Researcher: This site, on a protein from Drosophila melanogaster, is a helical surface where leucines and other nonpolar residues lie among histidines and charged side chains. A binder has to cover the greasy parts without burying polar groups that lack partners. Ours is a nanobody, with residues numbered sequentially along each chain.

The target sequence is: MAPKFNNSADVLTLNIVDLRKIVPPAEIECLEQKKRNEEELKAEREDIHVKLNKTLQRLIRVDDQLEVDRISDQEYRYLESLRRRMSLRHQLLAERLVRVGSRLARAKFELSKLETAIYENLLNRGLI

The starting nanobody is: EVQLVESGGGLVQAGGSLRLSCVASGITDSDSIMAWYRQPPGNERDWVATIHKNTKLYADSVKGRFTVSRDNAKNTLYLQMNSLEPEDTATYYCWDLDNEIWGQGTLVTVSS

Co-folded model of the target and the binder:
């Protein structure tokens, strides 16, 4: 026996063409816009995550190089300058991650709120 | 199924010290990138420190006062906070970058 839908999110994962038959077009457009916004924020979060990992791998190598015996004064100064620039990049990415996470949480809340409203309206009208 | 639990927060006078702990449950390998963040009352969450292997990074506001460390045998991340200032008052969170999870937070209040 096929699984039954148990909540508003399950119902609204149906084919959008089916929803267009029973949900006003303006609400469908709003739903699609909120879904796109959530996906864009997820993509931005993943991009930041990748960049954070890359930055940290480079910082690890810089720290390993700073530990080498007989490092020249010139090489030491270069590595310390690079470490400072990479550390700033890490800080900026780490702070962006929190901002994107907050925006994503808000986007998820707004999408869930709209889905619940649509689900309740359809339920009250006997359409589901 | 990784969970992070912070502890060690409390009320302390300016100039004092606290050590925060973050215990990871579940399977967390020693190569995880771990970080401390803090959220001052009424403000956004700010980055404090990151640790991965031997590399430790600190926000300018805490350099020289805070030390991040990790005990892999205990799956525990630490933040040693010295010379605390009232501006350090915040809820402190640990973060596992690779699993993208936060702990629940532990409140630190520094009174003048």
């Amino acid at each position: 026996m096929a699984p039954k839908f148990n909540n508003s999110a399950d119902v609204l994962t149906l084919n959008i063409v089916d929803l267009r038959k029973i949900v006003p077009p303006a609400e469908i457009e709003c739903l699609e816009q909120k879904k796109r916004n959530e996906e864009e924020l997820k993509a931005e979060r993943e991009d930041i995550h990748v960049k954070l990992n890359k930055t940290l791998q480079r910082l690890i190598r810089v720290d390993d190089q700073l530990e080498v015996d007989r490092i020249s004064d010139q090489e030491y100064r270069y590595l310390e300058s690079l470490r400072r620039r990479m550390s700033l990049r890490h800080q900026l990415l780490a702070e962006r991650l929190v901002r994107v996470g907050s925006r994503l949480a808000r986007a998820k809340f707004e999408l869930s709120k709209l889905e619940t409203a649509i689900y309740e309206n359809l339920l009250n009208r006997g359409l589901i | 199924e990784v969970q992070l639990v912070e502890s060690g927060g409390g009320l302390v006078q300016a100039g004092g010290s606290l050590r925060l702990s973050c215990v990871a449950s579940g399977i967390t390998d020693s190569d995880s990138i771990m970080a401390w963040y803090r959220q001052p009352p009424g403000n956004e969450r700010d980055w404090v420190a990151t640790i991965h292997k031997n590399t430790k990074l600190y926000a300018d506001s805490v350099k020289g006062r805070f030390t991040v460390s990790r005990d892999n045998a205990k799956n525990t991340l630490y933040l040693q906070m010295n010379s605390l200032e009232p501006e350090d008052t915040a809820t402190y969170y640990c973060w596992d970058l690779d699993n993208e999870i936060w702990g629940q937070g532990t409140l630190v209040t520094v009174s003048s």

Modeller: All structures and binding outcomes here are computed predictions, not experimental measurements.

Researcher: In the binder, Ser30 in CDR1 has no steady contact, while Leu97 in CDR3 meets target His49 through packing and a backbone hydrogen bond. Is p.Ser30Gly/p.Leu97Trp worth synthesizing for tighter binding?

Modeller: Likely yes. It is predicted to bind better and becomes the incumbent, the design that further mutations build on. Trp97 keeps both interactions and also reaches target Leu52, His90 and Ala94. Its broad ring may bury more surface, though Gly30, still without a partner, could matter too.

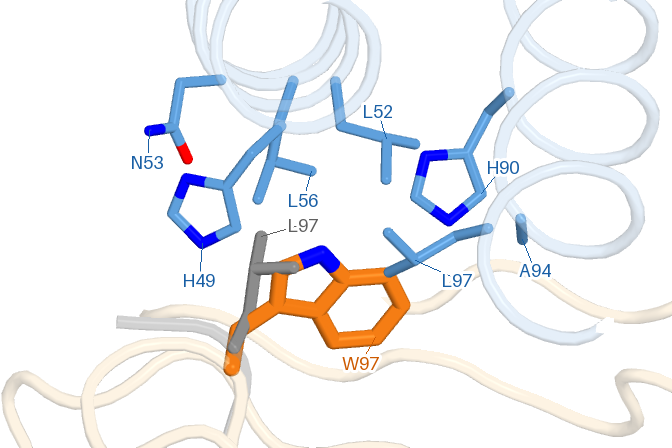
Close-up of p.Leu97Trp, with the old side chain gray, the new one orange, and target residues including His49, Leu52, His90 and Ala94 blue. Each close-up shows one of several predicted models, with close polar atoms joined by dashes; the description keeps to bonds found in a majority of the models.

Researcher: In CDR2, the Lys56 backbone hydrogen-bonds to target Arg83, and Leu57 rests on target Leu59 and His90. Does p.Lys56Arg/p.Leu57Ile give better affinity than the incumbent has?

Modeller: No, predicted affinity is poorer, so the incumbent stays. The contacts survive, and Ile57 adds target Ser87, so they don't explain the loss.

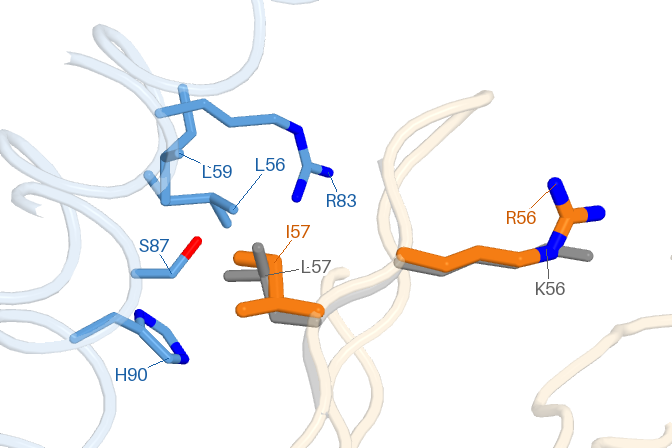
The p.Lys56Arg/p.Leu57Ile mutations beside target Leu59, Arg83, Ser87 and His90.

Researcher: Binder Ile33 lies against target Leu56, and Lys56 has that bond to target Arg83. Any binding benefit from p.Ile33Thr/p.Lys56Gln?

Modeller: No predicted benefit or harm, and neither is kept. Thr33 and Gln56 preserve those contacts, the latter presumably because a backbone bond needs no particular side chain.

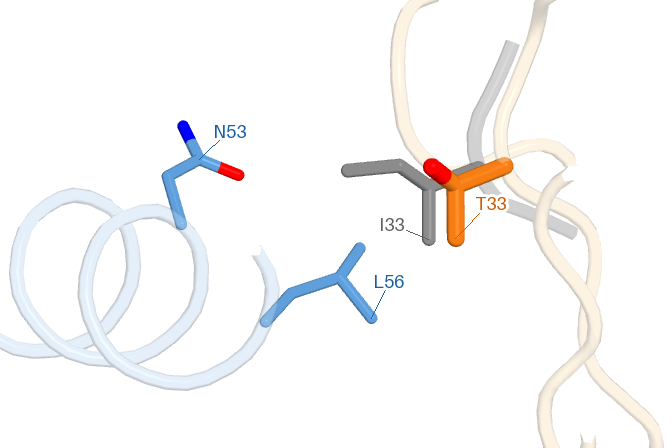
The p.Ile33Thr mutation beside target Asn53 and Leu56.

Researcher: Binder His52 touches target Leu56 and Ile60, and Trp97 spans target His49, Leu52, His90 and Ala94. Is the p.His52Phe/p.Trp97Phe mutant worth making?

Modeller: Likely yes. Modelled binding improves, and this becomes the incumbent. Phe52 covers the same pair, while Phe97 retains only packing against target His49 and Leu52. A less polar residue at 52 may suit those aliphatic partners, but neither mutation is tested alone.

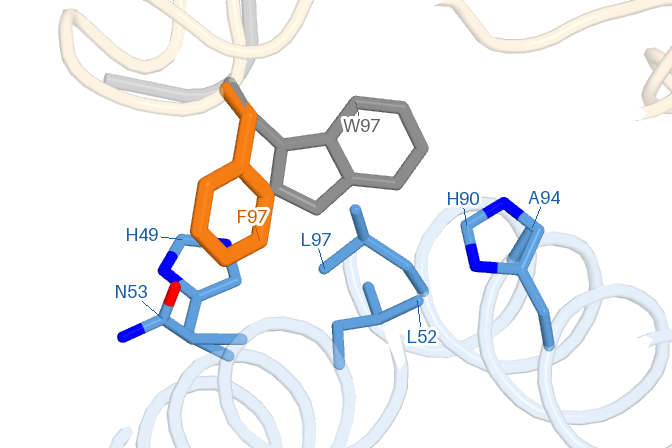
The p.Trp97Phe mutation beside target His49, Leu52, His90 and Ala94.

Researcher: With Ile33 on target Leu56 and Phe97 on target His49 and Leu52, does p.Ile33Pro/p.Phe97Thr improve affinity?

Modeller: No, computed affinity is about equal, and the incumbent stands. Pro33 still meets target Leu56, and Thr97 makes just a backbone hydrogen bond to target His49, suggesting that the ring is dispensable.

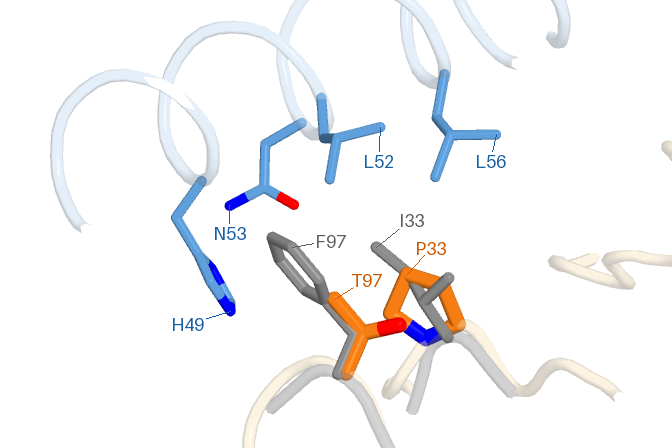
The p.Ile33Pro/p.Phe97Thr mutations beside target His49, Leu52 and Leu56.

Researcher: Binder Phe52 covers target Leu56 and Ile60, and Phe97 covers target His49 and Leu52. Any benefit from p.Phe52Trp/p.Phe97Ile?

Modeller: None. The pair is a large predicted liability and is dropped. Trp52 adds target Gln57, while Ile97 leaves target His49 and lies on target Leu52 and Leu97. The indole may be too bulky, or losing the histidine contact may be costly.

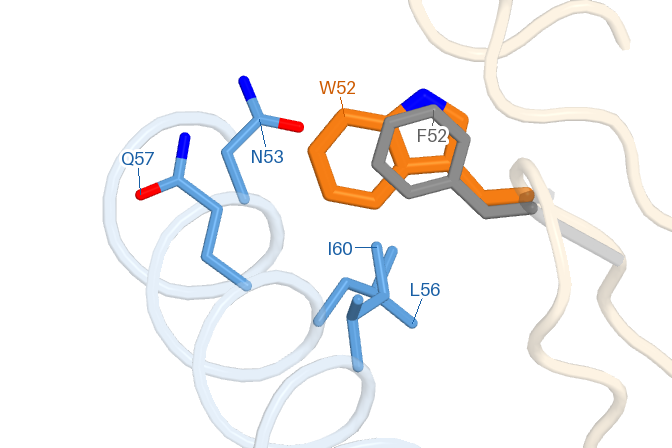
The p.Phe52Trp mutation beside target Leu56, Gln57 and Ile60.

Researcher: Binder Leu57 sits on target Leu59 and His90, and Trp95 in CDR3 on target Leu97. Is p.Leu57Thr/p.Trp95Ile worth synthesizing?

Modeller: No, it is expected to bind far worse and is set aside. The model cannot place it reliably. Shrinking both side chains may remove important nonpolar packing.

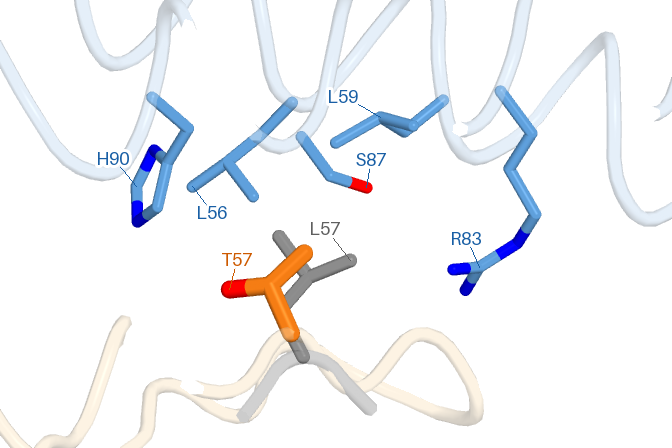
The p.Leu57Thr mutation with target Leu59, Ser87 and His90.

Researcher: Binder Phe52 contacts target Leu56 and Ile60, whereas nearby Asn54 has no regular partner. Does p.Phe52Val/p.Asn54Lys beat the incumbent's affinity?

Modeller: Yes, predicted affinity is better, and both mutations carry forward. Val52 touches only target Ile60, and Lys54 forms a salt bridge with target Glu67. That charge pair is a plausible cause, although the smaller residue at 52 may contribute.

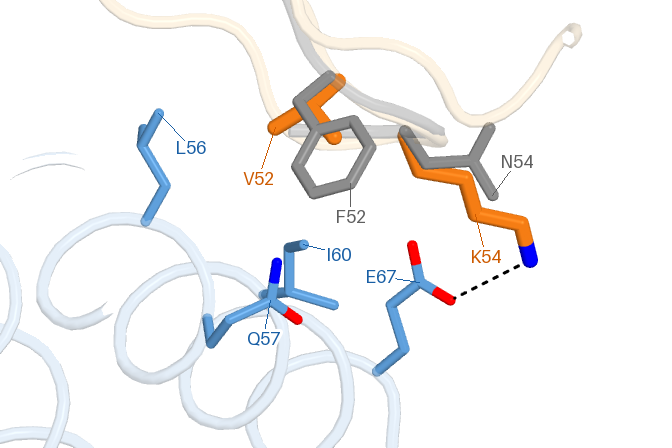
The p.Phe52Val/p.Asn54Lys mutations beside target Leu56, Ile60 and Glu67.

Researcher: Binder Thr55 touches and hydrogen-bonds to target Asp63. Glu100 in CDR3 does likewise with target His49 and pairs with target Arg45. Any benefit from p.Thr55Val/p.Glu100Asp?

Modeller: Neither benefit nor harm is predicted, so the incumbent remains. Val55 trades its hydrogen bond for packing across target Leu59, Ile60 and Asp63, and Asp100 keeps only the salt bridge. Binder Val52 gains target Leu56 and Trp95 gains target His49, while Lys56 loses target Arg83. Added packing may offset the lost bonds.

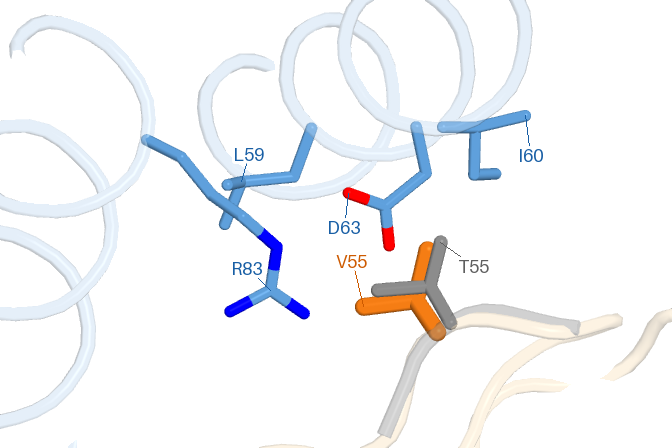
The p.Thr55Val mutation beside target Leu59, Ile60 and Asp63.

Researcher: In CDR2, Lys53 leans on target Ile60, and Lys54 pairs with target Glu67. Is p.Lys53Trp/p.Lys54Ser worth making?

Modeller: No, modelled binding is far worse, and the lysines stay. The nanobody docks differently, with Trp53 against target Arg85, Met86 and Arg89 and no steady partner for Ser54. Losing the salt bridge while adding bulk may undermine the original arrangement.

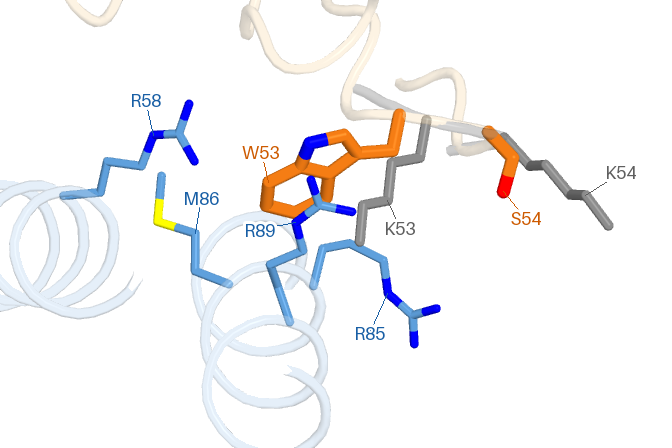
The p.Lys53Trp/p.Lys54Ser mutations near target Arg85, Met86 and Arg89, with the old binder laid onto the new pose.

Researcher: Binder Ile33 meets target Leu56. In this incumbent, Phe97 touches target His49, Leu52 and Asn53, its backbone bonding to that histidine. Does p.Ile33Leu/p.Phe97Gly raise affinity?

Modeller: No, it is predicted to be about equal, and the mutant is not kept. Leu33 holds target Leu56, though binder Thr50 loses it. Gly97 retains the backbone bond, so the side chain there again seems optional.

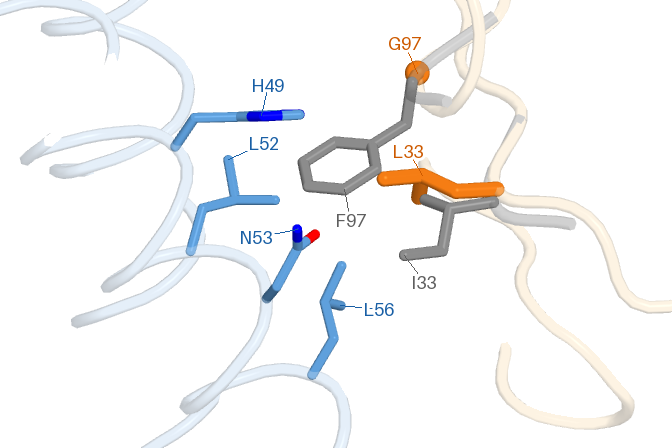
The p.Ile33Leu/p.Phe97Gly mutations beside target His49, Leu52, Asn53 and Leu56.

Researcher: Binder Thr55 bonds to target Asp63, and Leu57 lies against target Leu59 and His90. Any benefit from p.Thr55Val/p.Leu57Tyr?

Modeller: None. It is a severe computed liability, with no dependable bound structure, and is discarded. Since Val55 is tolerated in another pairing, suspicion falls on tyrosine, which may not fit the leucine's space.

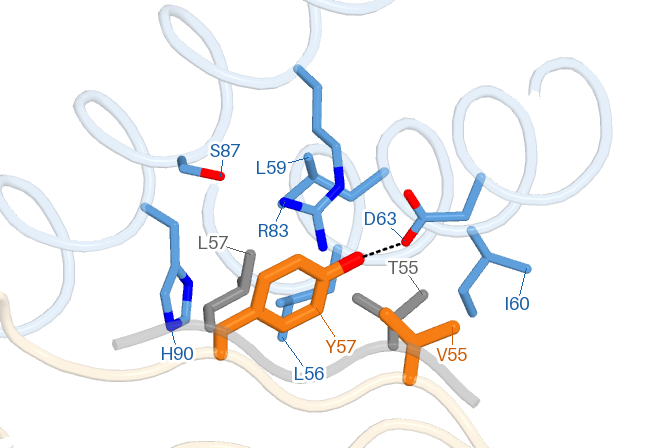
The p.Thr55Val/p.Leu57Tyr mutations with target Leu59, Asp63 and His90.

Researcher: Starting again from Ile33 on target Leu56 and Leu57 on target Leu59 and His90, is p.Ile33Val/p.Leu57Ile worth synthesizing?

Modeller: Probably not. Predicted binding looks unchanged, so the incumbent holds. Both positions keep their partners, Ile57 adds target Ser87, and binder Phe97 gains target Leu97. Meanwhile binder Thr50 loses target Leu56 and Lys54 loses its salt bridge. These shifts may roughly cancel.

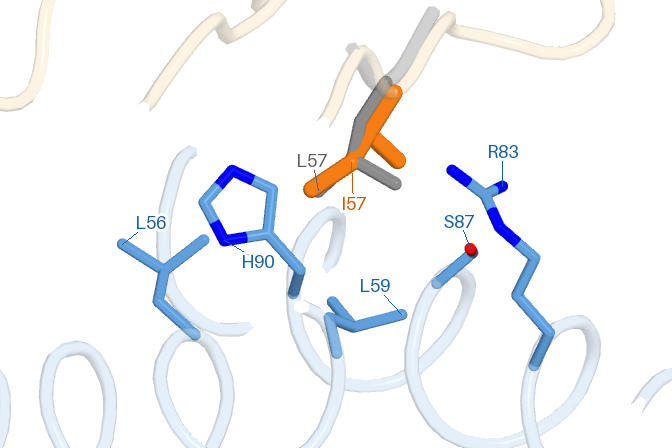
The p.Leu57Ile mutation beside target Leu59, Ser87 and His90.

Researcher: Binder Leu57 has those same partners, and Phe97 lies along target His49, Leu52 and Asn53. Does p.Leu57Gly/p.Phe97Ile give better affinity?

Modeller: No, expected affinity is far poorer, and neither is adopted. No trustworthy placement emerges. Glycine removes the aliphatic side chain and may loosen CDR2, but both mutants containing Ile97 fare badly, so it may share the blame.

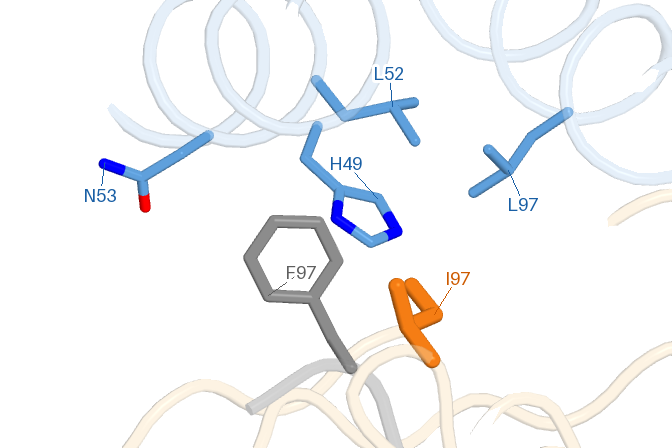
The p.Phe97Ile mutation with target His49, Leu52, Asn53 and Leu97.

Researcher: Thr50 in CDR2 nestles against target Leu56 and His90, hydrogen-bonding to the latter, while Trp95 covers target Leu97. Any benefit from p.Thr50Leu/p.Trp95Phe?

Modeller: None. It is a major predicted liability, and the incumbent stays. Leu50 keeps the packing without the bond, and Phe95 only grazes target Leu97. Binder Tyr37 loses target Ala94, and binder Asp46 no longer sits near the like-charged target Glu95. The missing hydroxyl, the smaller ring or both could be responsible.

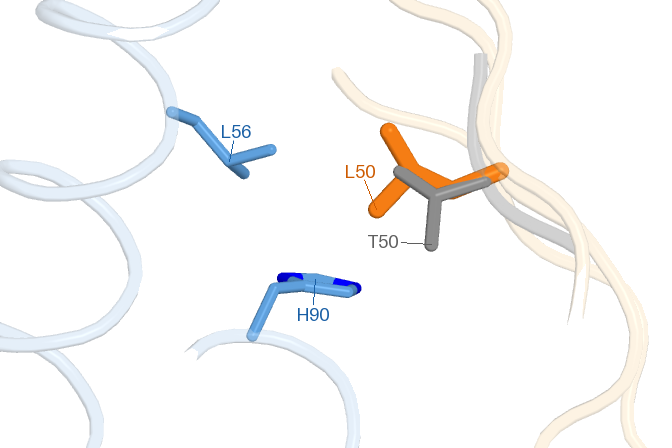
The p.Thr50Leu mutation beside target Leu56 and His90.

Researcher: With Thr50 on target Leu56 and His90, and the Lys56 backbone bonded to target Arg83, is p.Thr50His/p.Lys56Tyr worth making?

Modeller: No, it is predicted to bind far worse and is dropped. Both positions still hydrogen-bond, but His50 loses target Leu56 and binder Lys53 loses target Ile60. Position 50 may need a compact residue, although Tyr56 cannot be cleared.

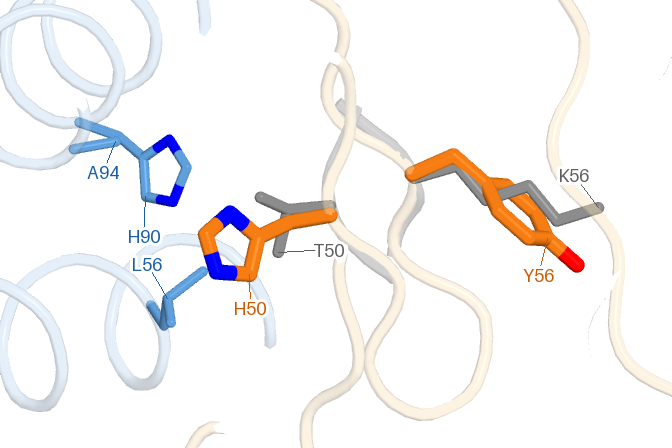
The p.Thr50His/p.Lys56Tyr mutations with target Leu56, His90 and Ala94.

Researcher: Which design is best overall?

Modeller: The one carrying p.Ser30Gly/p.His52Val/p.Asn54Lys/p.Leu97Phe. It is predicted to bind far better than the start, with a confidently modelled interface.

Its sequence is: EVQLVESGGGLVQAGGSLRLSCVASGITDGDSIMAWYRQPPGNERDWVATIVKKTKLYADSVKGRFTVSRDNAKNTLYLQMNSLEPEDTATYYCWDFDNEIWGQGTLVTVSS

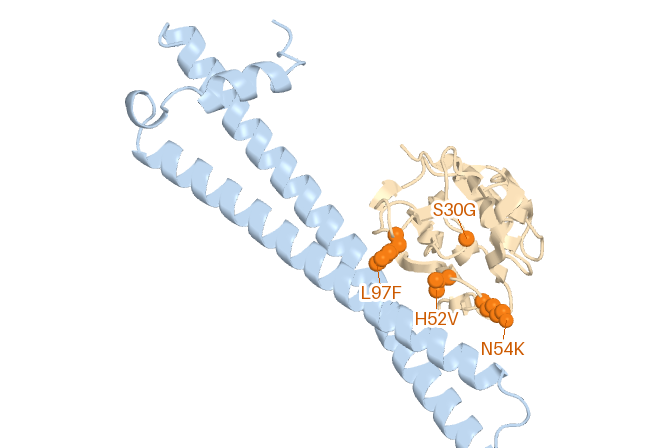
The whole final complex, with the target pale blue, the binder pale orange, and side chains that differ from the start as orange spheres.

Researcher: What does this target want from a binder?

Modeller: The mutations come in pairs, so single-position preferences are inferences. The predictions favor a small hydrogen-bonding Thr50 at target His90, an aliphatic Leu57 against target Leu59 and His90, and a broad Trp95 on target Leu97. Around these, they favor a nonpolar residue such as valine at 52 and lysine at 53 on target Ile60, a positive charge at 54 facing target Glu67, and an acid at 100 facing target Arg45. The unvaried framework aromatics Tyr37, Trp47 and Trp102 pack along the target from His90 to Val98, and binder Asp46 pairs with target Arg99.

Binder position 33 accepts several modest side chains. Position 97 accepts residues as different as glycine and tryptophan, and every tolerated one stays in contact with target His49. The predictions argue against mutants with leucine or histidine at 50, tryptophan at 52 or 53, glycine, threonine or tyrosine at 57, a smaller residue at 95, or isoleucine at 97.